Scientist: The target is a response regulator transcription factor from Actinomycetes, possibly just one domain of it.

Target sequence: MAITSGYRRDPGPTPVAGGIHPRSDAEALTERELDGLRLIGRGATNTEIGQELYISEGTVKTHVGRIFSKLGLRDRAAAVVFAFDHGLVRPES

Starting antibody Fv: VH: QVQLVQSGAEVRKPGASVTVSCKTSGYTFTSDDIVWVRQAPGQGLEWMGVINPKTSNKYFAQKFKGRVTLTRDTSTSTVFMELSSLRSDDTAIYYCARLTKVRYDGSFYHKIDFWGQGTLVTVSS VL: DIVMTQSPLSLPVTPGEAASISCRSSQSLVDSDGITVLDWYLQKPGQSPQLLIYLLSNRYTGVPHRFSGSGSGTEFTLKISRVEAEDVGVYYCMQHLDGFTFGQGTKVEIK

All structures and binding effects here come from computation, not measurement.

Scientist: Numbering each chain sequentially, would you expect VL Leu97Ile to push affinity up or down?

Colleague: Up, by prediction. In CDR-L3, the leucine makes a backbone hydrogen bond with target Ser56, while the isoleucine packs against target Thr59. Branching nearer the backbone may suit this spot. This variant becomes the reference, our best design so far.

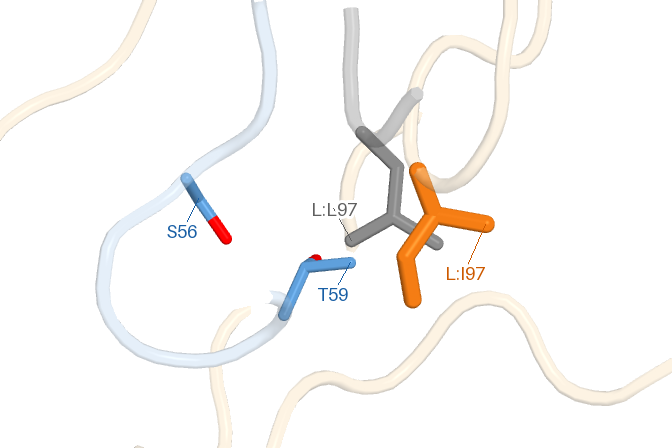
VL Leu97Ile near target Ser56 and Thr59, with the old side chain gray, the new one orange and target residues blue. Throughout, dashed lines are the polar contacts of just the one model drawn; only those that persist from model to model count as bonds in the text.

Scientist: With VH Phe108His + VL Ser32Gly + VL Asp33Asn, would the modelled binder hold on more firmly?

Colleague: Yes, more firmly, and all three swaps enter the reference. In CDR-H3, His108 keeps the phenylalanine's backbone bond to target Glu57, adds a side-chain hydrogen bond to it, and rests against target Thr47 instead of Gln51. A polar ring plausibly suits that acidic neighbor. In CDR-L1, Gly32 bonds backbone to backbone with target Gly58, replacing the serine's side-chain bond. VL Asn33 trades a salt bridge with target Lys61 for a hydrogen bond and packs on target Gly58. This variant alone cannot divide the credit.

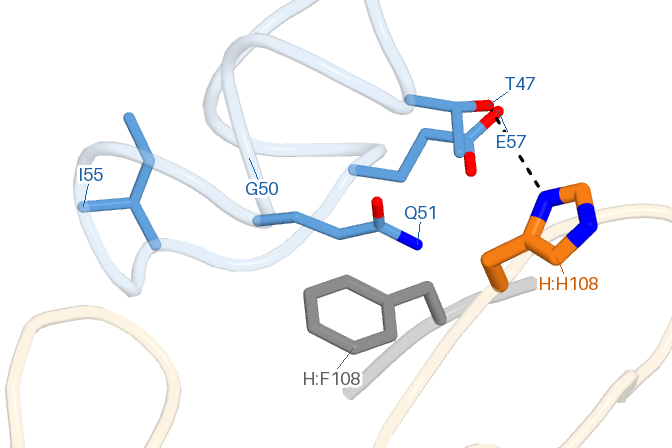
VH Phe108His with target Thr47, Gln51 and Glu57.

Scientist: Is VH Arg103Tyr + VH His110Tyr + VH Lys111Ile likely to strengthen binding?

Colleague: No, it is predicted to weaken it greatly. CDR-H3 positions 103 and 111 have no steady target contact before or after. VH His110 only grazes target Gln51, whereas the tyrosine packs on target Tyr54 and Ile55. The pose shifts, and VH Asp33 and His108 lose hydrogen bonds to target Tyr54 and Glu57, respectively. Reshaping the loop may unseat its existing contacts.

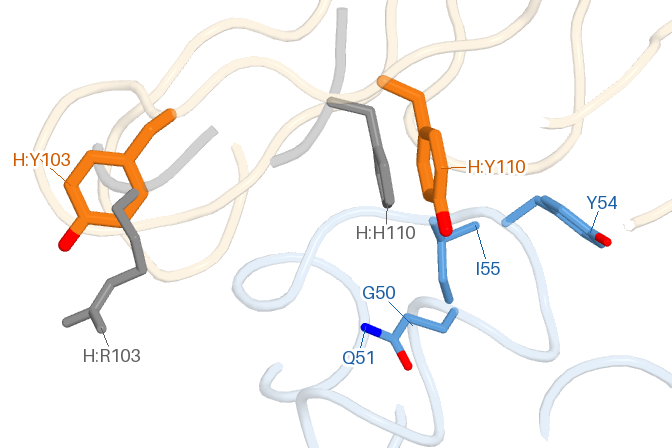
VH His110Tyr and VH Arg103Tyr, with target Gln51, Tyr54 and Ile55.

Scientist: How would VL Gly32Ser change engagement with the target?

Colleague: It weakens the predicted engagement. Serine keeps the backbone bond with target Gly58 and even adds a side-chain bond. However, its neighbors VL Asp31 and Asn33 stop packing on target Ser56 and Gly58, and VH His108 leaves target Thr47. Glycine probably lets CDR-L1 settle more snugly, so it stays.

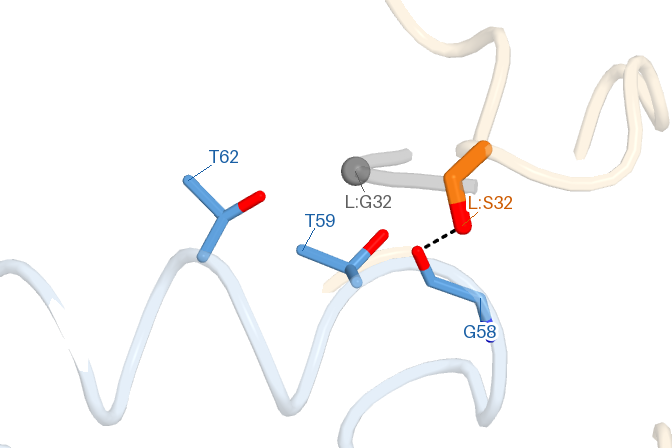
VL Gly32Ser beside target Gly58, Thr59 and Thr62.

Scientist: Should VH His110Tyr + VL Val37His + VL Gly99Phe go into affinity maturation?

Colleague: No, it is predicted to undermine binding severely. In the reference, VH His110 brushes target Gln51, VL Val37 in CDR-L1 brushes target Ser56, and VL Gly99 in CDR-L3 shares a backbone bond with target Tyr54. The variant has no reliable pose, so its contacts cannot be read. Three larger rings may crowd the interface, but none can be singled out.

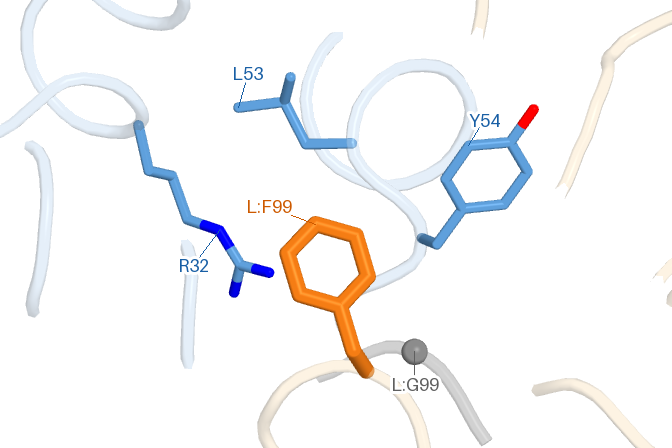
VL Gly99Phe with target Arg32, Leu53 and Tyr54.

Scientist: Does VL Ile97Leu hurt binding?

Colleague: Yes, badly, in the prediction. In the current reference, the isoleucine's backbone bonds with target Ser56. Leucine instead bonds to and packs on target Thr59, while VL Asp31 loses its packing on target Ser56 and VL Phe100 comes off target Tyr54. Since both residues can reach Thr59, isoleucine's advantage may lie in how it positions the surrounding loops.

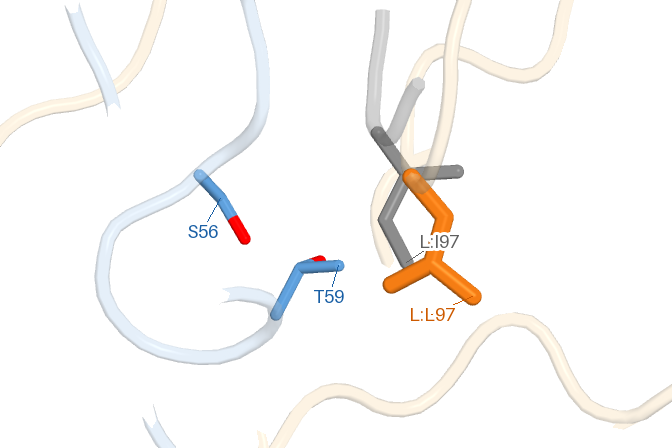
VL Ile97Leu near target Ser56 and Thr59.

Scientist: Which way does VH Ser107Asp + VL Gly32Ser + VL Ile97Leu move affinity?

Colleague: Far down, by prediction. In CDR-H3, Ser107 hardly reaches target Glu57, while the aspartate bonds to the backbone there but brings two negative charges together. The pose shifts: VL Ser32 moves from target Gly58 to Lys61 and Thr62, and VL Leu97 from target Ser56 to Thr59, Thr62 and His63. Both VL swaps are unfavorable alone, so the aspartate's share is unclear.

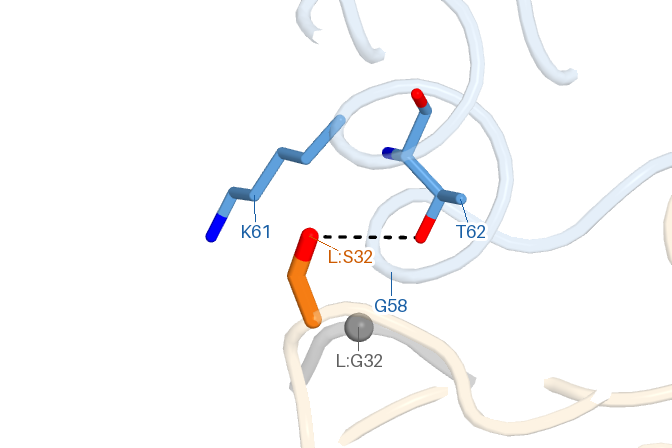
VL Gly32Ser with target Gly58, Lys61 and Thr62.

Scientist: Would VH Tyr59Phe + VH Ser107Asp + VL Asn33Gly give a firmer hold?

Colleague: No, the modelled hold is looser. In CDR-H2, Phe59 still packs on target Arg32 and Tyr54, but lacks the hydroxyl that bonds to Arg32. VH Asp107 gains a salt bridge with target Lys61, yet again sits near the like-charged target Glu57. VL Gly33 gives up the asparagine's bond to Lys61 and most of its contact with target Gly58. Any of these could contribute.

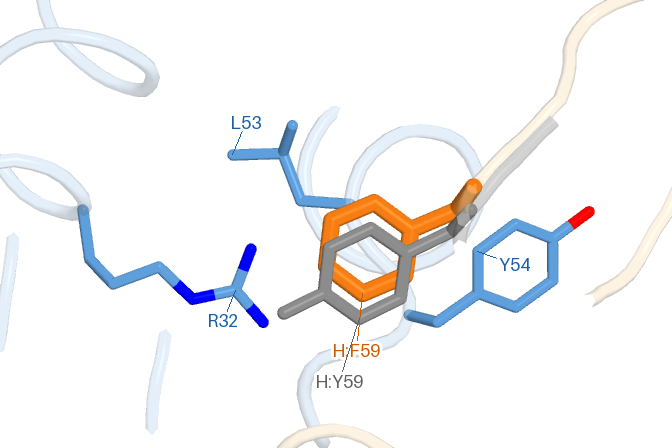
VH Tyr59Phe with target Arg32, Leu53 and Tyr54.

Scientist: Is VH Val50Ile likely to tighten binding?

Colleague: No, it probably weakens it, going by the prediction. Both side chains pack on target Tyr54 from CDR-H2, so the contacts do not explain the loss. There may be little room for an extra carbon.

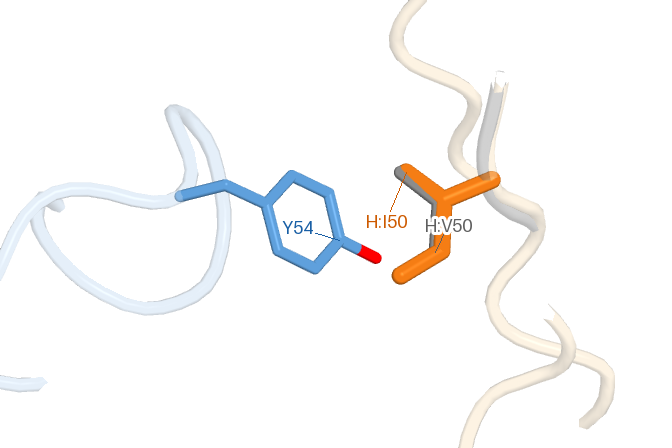
VH Val50Ile beside target Tyr54, with the old binder laid onto the new pose.

Scientist: What does VH His110Tyr alone do to engagement?

Colleague: It weakens it in the model. Histidine skims target Gln51, and tyrosine merely skims target Gly50 and Gln51. The larger ring gains no solid contact, though that does not explain the drop. All three variants carrying it fare worse, so histidine stays.

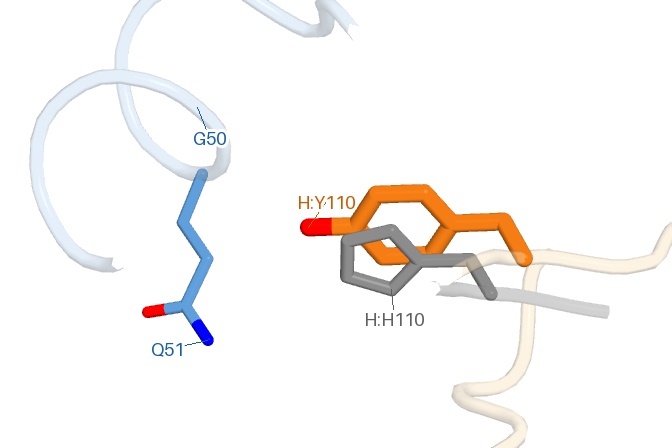
VH His110Tyr near target Gly50 and Gln51.

Scientist: Does VL Gly99Leu belong in a maturation round?

Colleague: Yes, it is predicted to boost binding, and it joins the reference. Leucine keeps the backbone bond with target Tyr54 and adds packing on target Arg32, whose long aliphatic stem suits a hydrophobic partner. VH Tyr59 moves its hydrogen bond from Arg32 to target Asp35 and gains packing on target Leu53. VH Asn57 gains a bond to target Glu52, though VL Asn33 loses its bond to target Lys61. Leucine seems to fill space that glycine leaves empty; the earlier phenylalanine may have been too bulky, or hampered by its companion swaps.

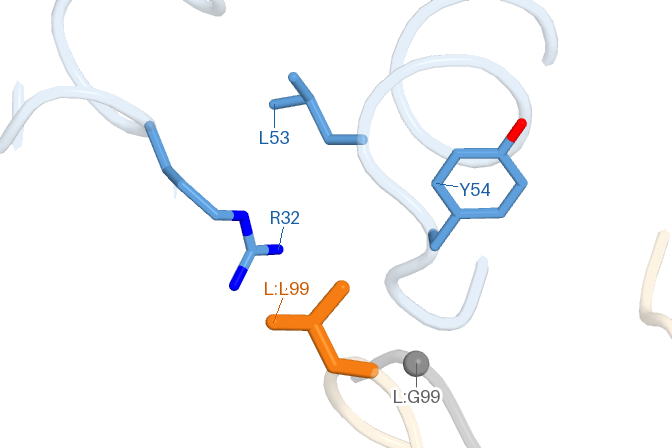
VL Gly99Leu with target Arg32, Leu53 and Tyr54.

Scientist: Does VH Ser107Ala harm binding?

Colleague: No, predicted binding is essentially unchanged, and the reference keeps serine. Both residues pack on target Glu57, suggesting that the hydroxyl contributes little.

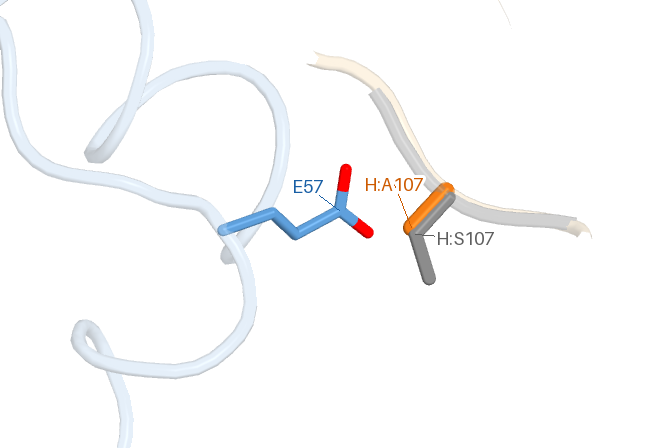
VH Ser107Ala beside target Glu57.

Scientist: Do you think VH Asp33Leu raises or lowers affinity?

Colleague: It lowers the predicted affinity. This CDR-H1 aspartate both packs on and hydrogen-bonds to target Tyr54, whereas leucine only packs. VH Leu99 also loses Tyr54, and VH Lys101 and His110 lose target Gln51, despite new CDR-H2 contacts with target Glu52. The aspartate's bond probably helps hold the tyrosine in place.

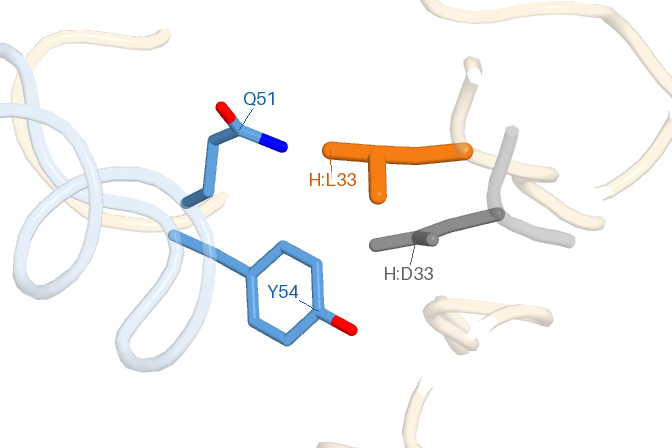
VH Asp33Leu with target Gln51 and Tyr54.

Scientist: Would the binder grip more firmly with VH Asn52Tyr?

Colleague: No, about as firmly as before in the model, so the reference stands. The CDR-H2 asparagine bonds to target Glu52, while tyrosine just brushes target Tyr54. VH Asn57 also loses a bond to Glu52, so these bonds appear dispensable.

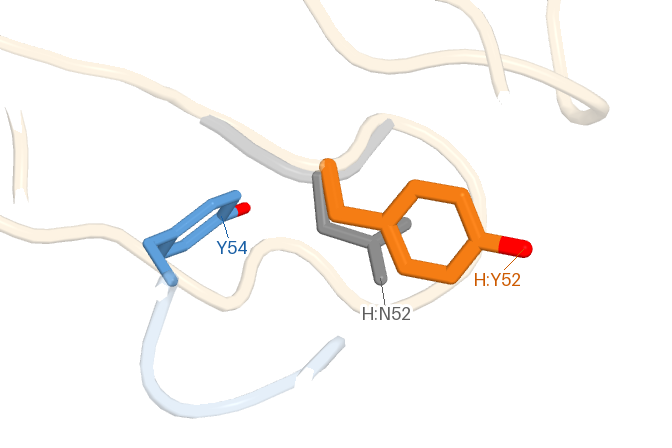
VH Asn52Tyr near target Tyr54, with the old binder laid onto the new pose.

Scientist: Is VH Asn52Gly + VH Ser107Tyr + VL Asp31Glu likely to improve binding?

Colleague: No, it is predicted to be neutral and is not carried forward. VH Gly52 drops the bond to target Glu52, and VH Tyr107 packs on target Glu57 as serine does. In CDR-L1, the longer Glu31 keeps the aspartate's contacts with target Ser56 and Gly58 and adds bonds to Thr59. However, VL Gly32 loses its bond with Gly58, and VL Asp98 its packing on target Ile55. Gains and losses may cancel.

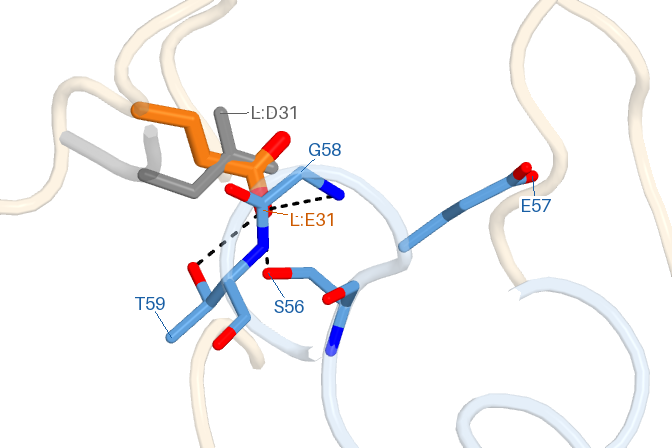
VL Asp31Glu with target Ser56, Gly58 and Thr59.

Scientist: Which design comes out best overall?

Colleague: The one with VH Phe108His + VL Ser32Gly + VL Asp33Asn + VL Leu97Ile + VL Gly99Leu. It is predicted to bind far better than the starting antibody, with moderate confidence in the interface.

Its sequence: VH: QVQLVQSGAEVRKPGASVTVSCKTSGYTFTSDDIVWVRQAPGQGLEWMGVINPKTSNKYFAQKFKGRVTLTRDTSTSTVFMELSSLRSDDTAIYYCARLTKVRYDGSHYHKIDFWGQGTLVTVSS VL: DIVMTQSPLSLPVTPGEAASISCRSSQSLVDGNGITVLDWYLQKPGQSPQLLIYLLSNRYTGVPHRFSGSGSGTEFTLKISRVEAEDVGVYYCMQHIDLFTFGQGTKVEIK

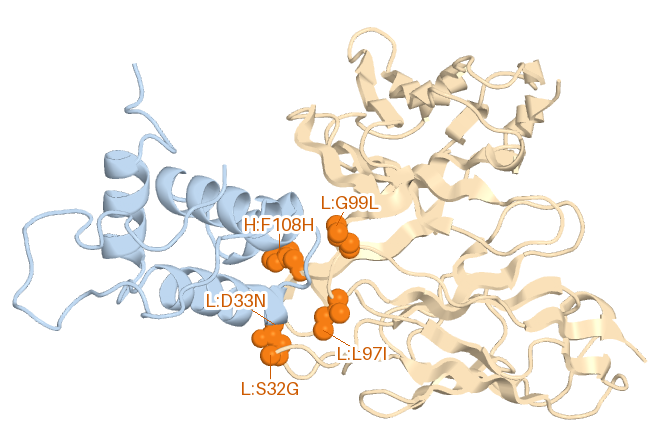
The whole final complex, with the target pale blue, the binder pale orange and side chains that differ from the start as orange spheres.

Scientist: So what does this target want from a binder?

Colleague: The predictions favor a close fit around the target's Tyr54–Ser56 loop and its flanking helices. Target Tyr54 is central, with a hydrogen bond from VH Asp33 and packing from VH Val50, Tyr59, Leu99 and VL Phe100. Target Arg32 takes a salt bridge from VL Asp98 and hydrophobic packing from VL Leu99. Near target Ser56 and Gly58, the preference is for hydrogen-bonding Asp31, tiny Gly32 and branched Ile97 on VL. VH His108 offers target Glu57 a polar ring, though its benefit is never isolated.

VH 52 and 107 look tolerant, although aspartate at 107, near target Glu57, appears only in weaker variants. The predictions argue against enlarging VH Val50 to isoleucine or VH His110 to tyrosine, removing the VH Asp33 bond, or restoring VL Ser32 or Leu97. An added hydrogen bond is no sure gain if neighboring residues lose their fit.